# Substitutions in a nanobody designed against a monooxygenase

The target was an antibiotic biosynthesis monooxygenase from Microbacteriaceae.

Target sequence: MPDSADPVTLIATFRAQQGQGSTVMSLISAYGEVVRAEPGNIFFDIYTDRDDSHAFVIIERYQNHDAFQQHLGGAAGAEFNSHLGPLIEGDGSELQFLRMAP

Starting nanobody, numbered sequentially along the chain: QVQLVESGGGLVQAGDSLRLACAASGITKRSIVIGWFRQAPGKEREYIARILWDGDSTYYADSVKGRYTISRDNAKNTAYLQMNSLKPEDTANYYCAALKLLLGGVGEGNFKYWGQGTQVTVSS

In silico complex, binder last:
Amino acid sequence: MPDSADPVTLIATFRAQQGQGSTVMSLISAYGEVVRAEPGNIFFDIYTDRDDSHAFVIIERYQNHDAFQQHLGGAAGAEFNSHLGPLIEGDGSELQFLRMAP
Amino acid sequence: QVQLVESGGGLVQAGDSLRLACAASGITKRSIVIGWFRQAPGKEREYIARILWDGDSTYYADSVKGRYTISRDNAKNTAYLQMNSLKPEDTANYYCAALKLLLGGVGEGNFKYWGQGTQVTVSS
Repeated sequence: MPDSADPVTLIATFRAQQGQGSTVMSLISAYGEVVRAEPGNIFFDIYTDRDDSHAFVIIERYQNHDAFQQHLGGAAGAEFNSHLGPLIEGDGSELQFLRMAP
Repeated sequence: QVQLVESGGGLVQAGDSLRLACAASGITKRSIVIGWFRQAPGKEREYIARILWDGDSTYYADSVKGRYTISRDNAKNTAYLQMNSLKPEDTANYYCAALKLLLGGVGEGNFKYWGQGTQVTVSS
């Protein structure tokens, strides 16, 4: 089982539907302000690929497992998820949970 | 296409344990969330547990916390709900549900794919 006291770091990636890049950027920028205000969020950094403005990369870190679980259960995030879904390719993002190197 | 089939329900005595299974097909293992819901006769459906498939994030409703454990088996594409110390109040039709997680959170209204349900009856 993972150590519940360890920070949770992850990369989330998805691609906006053709023509929806600006709309997605506006949505995620607004949501990012909410996430960064969460007591347990360390950072929530929004990127696009240098060569593809529709390819989004978000790097996130939370203080511990409980902080990440609270983030996942938040009403603002559930609402954001509902708005984002129709605007992206596929039916979800790819999540990659990271282990800090020694 | 994601399909979910629940199994493991049945009639048990108060204090017994029971393990439900949710066999999933059409799932990519990344970003999928499996949730468990239950609906007792005459009651609203209750969101009781969920697990983020890739990662260790779980949630439990207060009504079941400490008695129920959600888990998954990658090799079998199956999520499990272990239910211990069952009470007559746990009698309900149990559903598994799934969503593909985006950046946001997981609310009970976000679940898109649903199984048909499996009945759990706990007698006194």

All structures were computed models, and all outcomes were predictions drawn from them rather than measurements.

## 1. R30Y and V106E

The first mutant combined R30Y in CDR1 with V106E in CDR3, and predicted binding was reduced relative to the starting baseline. Binder Arg30 had rested against target Glu94, while binder Val106 had shared a backbone hydrogen bond with target Leu72. The mutant could not be placed reliably on the target, so the cause remained unclear.

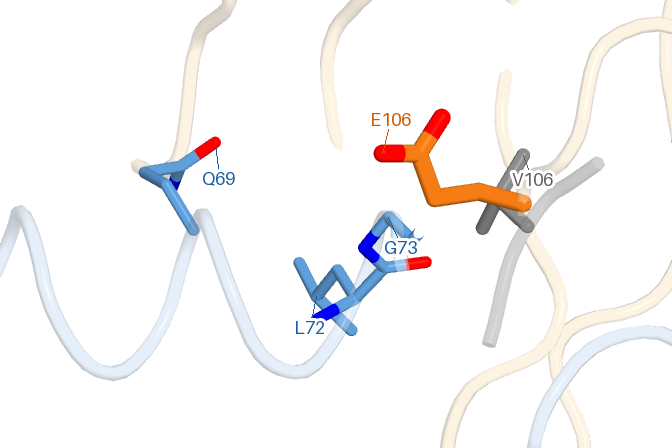
V106E is shown with the old side chain in gray, the new one in orange, and target Gln69, Leu72 and Gly73 in blue. Throughout, dashed lines are the polar contacts of just the one model drawn; the discussion ignores those that don't recur across predictions.

## 2. L101I and G105D

With L101I and G105D in CDR3, predicted affinity fell. Binder Leu101 had contacted target Leu72 and Leu95, and the binder's Gly105 backbone had hydrogen-bonded to target Gly77 and Asn81. Branching near the backbone or an added charge may have disturbed this close fit, but the mutant's pose was too uncertain to tell.

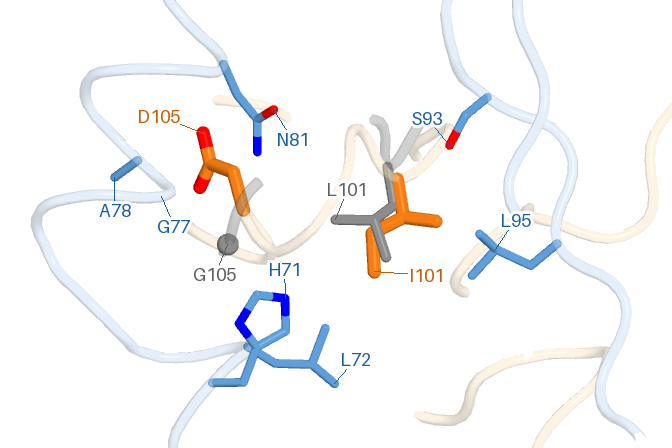
G105D and L101I are shown with target His71, Leu72, Gly77, Ala78, Asn81, Ser93 and Leu95.

## 3. Y59F and G104Q

Pairing Y59F in CDR2 with G104Q in CDR3 was expected to reduce affinity. Binder Tyr59 had only grazed target Gln69, and binder Gly104 had lain near target Tyr31, Leu72 and Asn81, among others. Glutamine might have crowded that space, although no dependable model of the complex emerged.

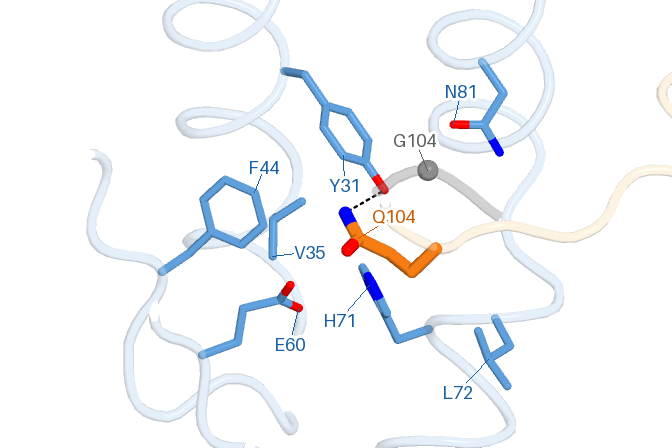
G104Q is shown among target residues including Tyr31, Leu72 and Asn81.

## 4. L103S

The CDR3 substitution L103S left predicted binding essentially unchanged. Leucine had nestled among target Ile28, Phe44, Ile58 and Phe80, whereas serine touched target Phe14 and hydrogen-bonded to target Glu60. This largely hydrophobic pocket thus offered a polar partner, which may have compensated for the lost packing. Leucine was retained.

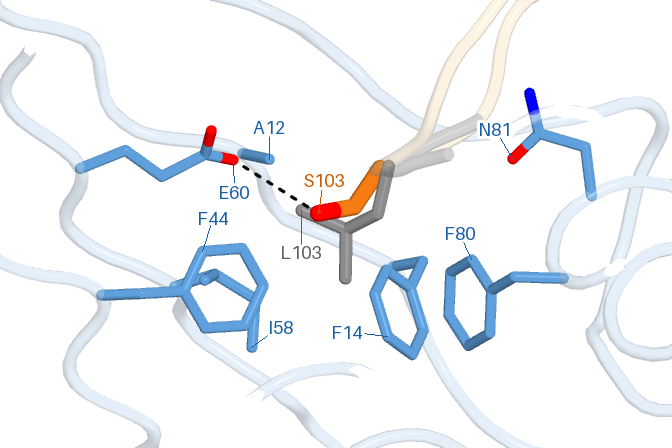
L103S appears with target residues including Phe14, Phe44, Ile58, Glu60 and Phe80.

## 5. G55Y and G104S

After G55Y in CDR2 and G104S in CDR3, predicted affinity stayed about level. Both glycines had made only marginal contact. The tyrosine reached target Pro2, Val8, Phe68 and Phe97, and the serine met target Tyr31 and His71 while its backbone bonded to target Asn81. However, binder Gly105 lost its backbone hydrogen bond to target Gly77. Gains and losses may have cancelled, and neither substitution was kept.

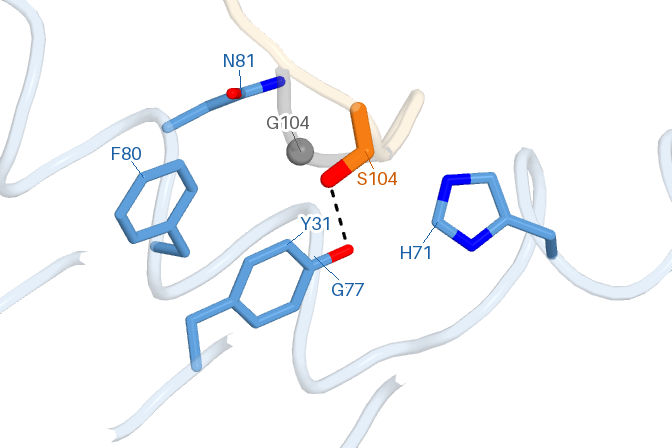
G104S is drawn with target Tyr31, His71, Gly77, Phe80 and Asn81.

## 6. G55L

With G55L alone, predicted binding improved. Where glycine had scarcely reached target Phe97, leucine lay against target Val8, Phe68 and Phe97, and covering this hydrophobic patch plausibly explained the gain. Nearby, binder Arg50 and Ser57 gained hydrogen bonds to target Gln69, while binder Thr58 lost its own. This mutant became the baseline.

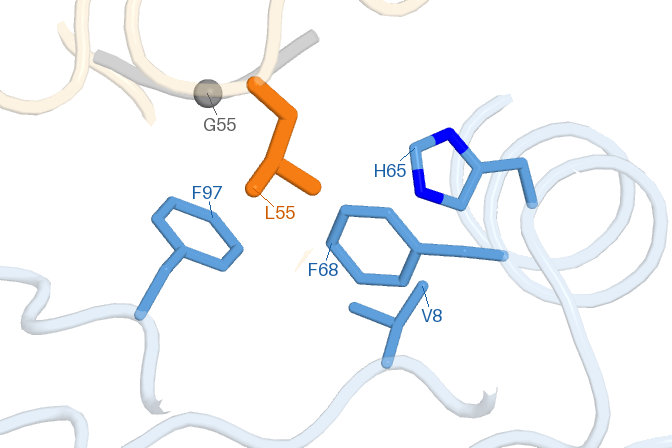
G55L is shown with target Val8, His65, Phe68 and Phe97.

## 7. D54A and T58P

Adding D54A and T58P in CDR2 raised predicted affinity sharply. Direct contacts hardly changed: alanine, like aspartate, touched target Phe97, and proline, like threonine, only brushed target Gln69. Elsewhere, binder Leu101 gained target Phe97 and binder Leu103 gained target Ala12 and Asn81, although binder Arg30 lost a salt bridge to target Glu94.

Removing a charge beside an aromatic ring may have helped, as may proline's restriction of the backbone, but their contributions could not be separated. Both joined G55L in the new baseline.

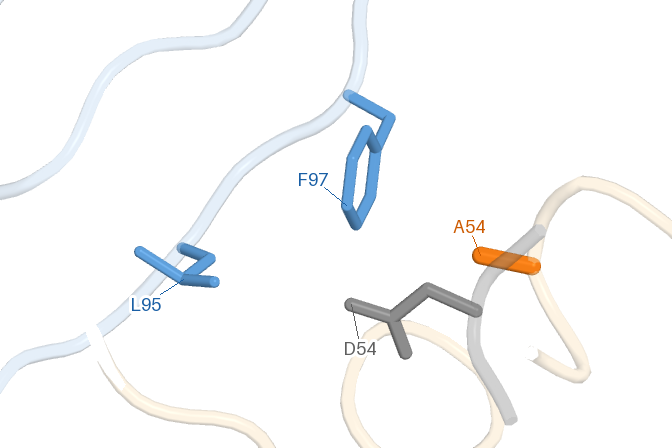
D54A appears beside target Leu95 and Phe97.

## 8. K100A

K100A in CDR3 greatly reduced predicted binding. Lysine had formed salt bridges with target Asp91 and Glu94, whereas alanine merely touched the former. Because this substitution stood alone, it suggested that a long, positively charged side chain mattered opposite this acidic stretch.

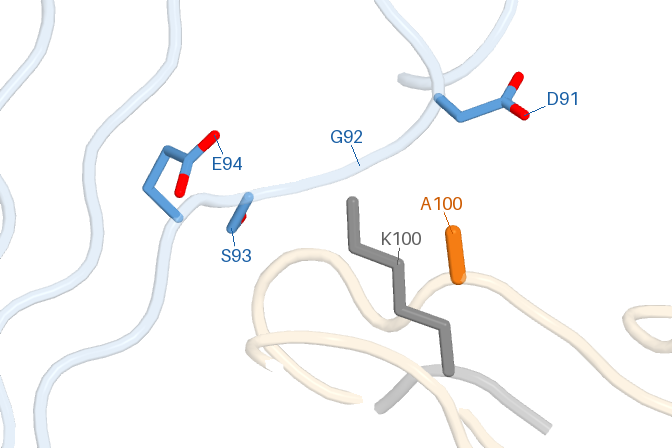
K100A is drawn with target Asp91, Gly92, Ser93 and Glu94.

## 9. R50L and L101Y

With R50L in CDR2 and L101Y in CDR3, the modelled interface deteriorated markedly. Binder Arg50 had hydrogen-bonded to target Gln69, which a leucine side chain could not do. Binder Tyr101 kept the contacts with target Leu72 and Leu95 and added backbone bonds to target Ser93, but lost target Phe97. Either substitution could have been responsible.

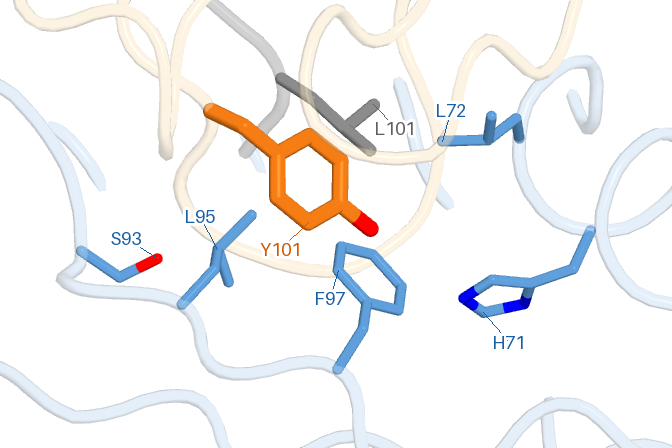
L101Y is shown with target His71, Leu72, Ser93, Leu95 and Phe97.

## 10. P58I

The P58I mutant showed a steep fall in predicted affinity. Isoleucine made a backbone hydrogen bond to target Gln69, which proline had only skimmed. Its neighbours fared worse: binder Ser57 lost contact with target His65 and its backbone bond to target Gln69, and binder Tyr59 also came away from that glutamine. Proline may therefore have acted indirectly, holding adjacent residues in position.

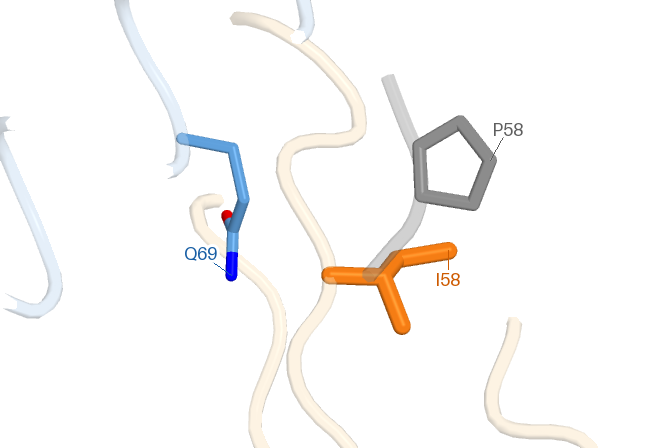
P58I appears next to target Gln69.

## 11. L55D and L99M

Together, L55D in CDR2 and L99M in CDR3 were expected to reduce affinity severely. Aspartate lay against target Phe68 and Phe97 but lacked leucine's contact with target Val8, and binder Arg50 and Ser57 lost hydrogen bonds to target Gln69. Neither residue at binder position 99 engaged the target consistently. A charge on the hydrophobic patch seemed the likelier cause, although an indirect effect of methionine remained possible.

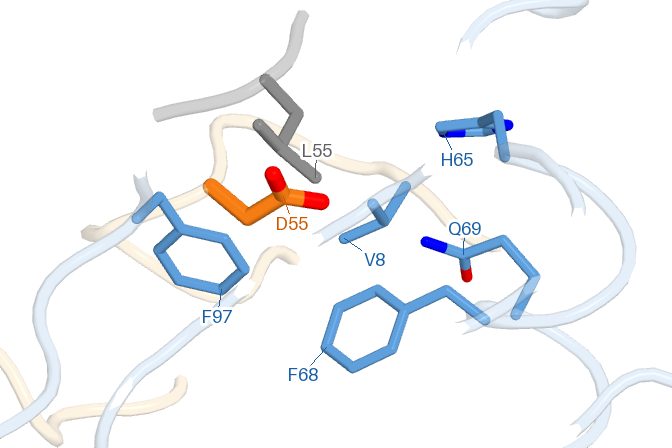
L55D is drawn with target Val8, His65, Phe68, Gln69 and Phe97.

## 12. R50G and L103S

Combining R50G with L103S lowered predicted binding substantially. Glycine gave up arginine's hydrogen bonds to target Gln69. Serine again bonded to target Glu60, in place of leucine's packing against target Ala12, Phe14, Phe44, Ile58 and Phe80. The earlier tolerance of L103S cast suspicion on R50G, but the baseline had since changed, so serine could have contributed too.

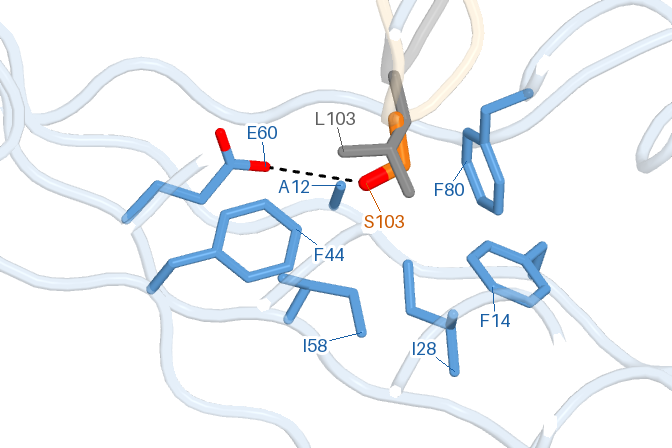
L103S is shown with target Ala12, Phe14, Ile28, Phe44, Ile58, Glu60 and Phe80.

## 13. L55D

When L55D was made alone, predicted affinity fell far below the baseline. Aspartate kept target Phe97 but lost target Val8, and binder Tyr59, Leu101 and Leu103 also shed contacts. L99M was therefore unnecessary for a large loss. The result fitted the cost of drawing a carboxylate out of water onto a nonpolar surface.

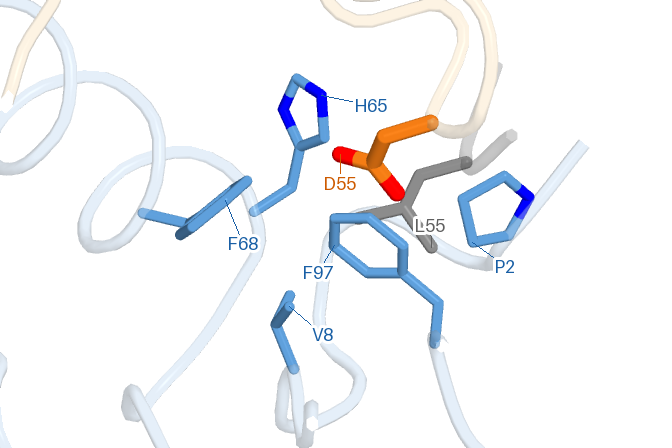
L55D appears with target Pro2, Val8, His65, Phe68 and Phe97.

## 14. P58Y

P58Y reduced predicted binding, though less drastically than P58I. Tyrosine, like proline, hardly engaged target Gln69, while distant binder Leu103 lost its backbone hydrogen bond to target Asn81. Local contacts did not explain the decline, which was consistent with proline shaping the backbone.

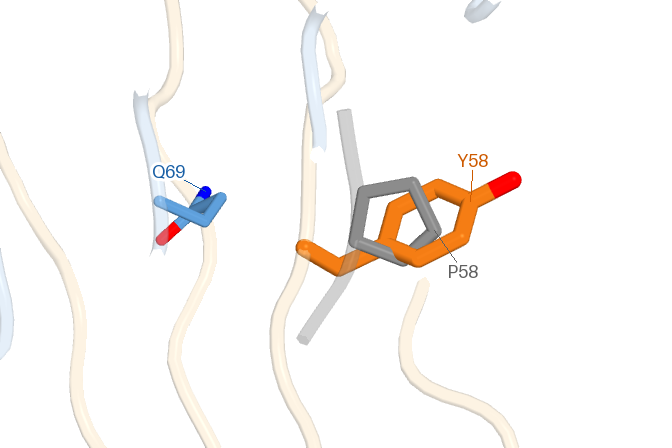
P58Y is drawn beside target Gln69.

## 15. S57Y

With S57Y in CDR2, the modelled interface deteriorated considerably. Tyrosine added contacts with target Pro2, Val8 and Phe68 and kept the backbone bond to target Gln69, but lost serine's side-chain bond to it. Binder Leu55 also parted from target Val8. The large ring may have competed for a patch that was already well covered.

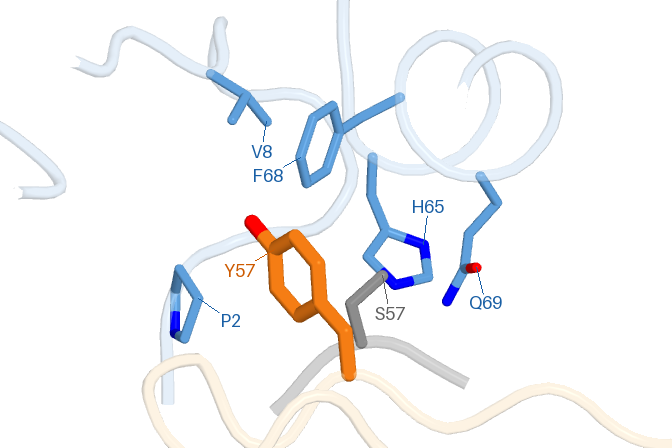
S57Y is shown with target Pro2, Val8, His65, Phe68 and Gln69.

## 16. S57H and G105W

S57H in CDR2 with G105W in CDR3 was expected to reduce affinity greatly. Histidine hydrogen-bonded to target His65, replacing serine's side-chain bond to target Gln69. Tryptophan lay against target Gly77, Ala78 and Asn81, where glycine had made little contact. Meanwhile, binder Arg50 and Tyr59 lost interactions with target Gln69. Bulk at either site may have shifted the binder.

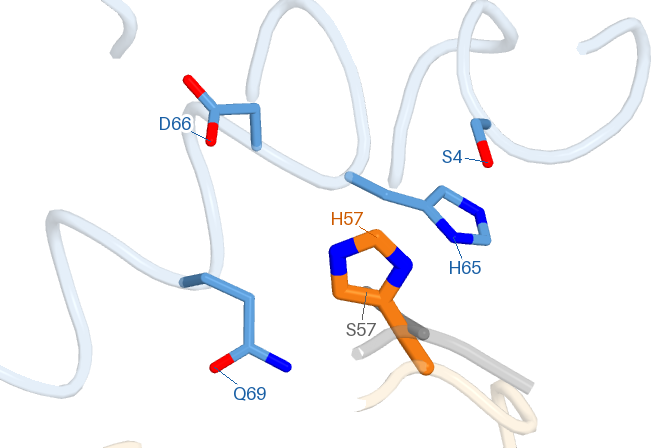
S57H appears with target Ser4, His65, Asp66 and Gln69.

## The best design and what the predictions favored

Mutant 7, carrying D54A, G55L and T58P, was the best overall, with predicted binding greatly improved over the start.

Final sequence: QVQLVESGGGLVQAGDSLRLACAASGITKRSIVIGWFRQAPGKEREYIARILWALDSPYYADSVKGRYTISRDNAKNTAYLQMNSLKPEDTANYYCAALKLLLGGVGEGNFKYWGQGTQVTVSS

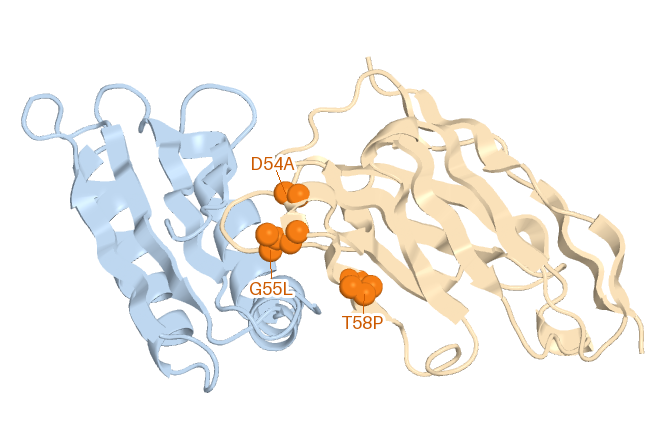
The final complex is shown with the target in pale blue, the binder in pale orange, and the D54A, G55L and T58P side chains as orange spheres.

CDR2 and CDR3 carried the modelled interface. In CDR2, the predictions favored nonpolar side chains, binder Leu52, Ala54 and especially Leu55, over target Val8, Phe68 and Phe97. Beside these, they favored hydrogen bonds to target Gln69 from the binder's long Arg50 and small Ser57, with Pro58 probably setting the local shape.

In CDR3, they favored a positive binder Lys100 opposite target Asp91 and Glu94. Binder Leu101 covered target Leu72, Leu95 and Phe97, and binder Val106 also held target Leu72. Binder Leu103 filled the hydrophobic pocket, although serine was tolerated there in the starting design.

The predictions argued against an acidic residue at binder position 55, a bulky ring at 57, replacing Pro58 and removing the charge at 100. Less certainly, since these were changed only in pairs, they supported keeping the binder's Arg50, Leu101, Gly105 and Val106. Larger side chains often added contacts without improving predicted binding, so the predictions favored filling open hydrophobic surface while preserving the interactions around it.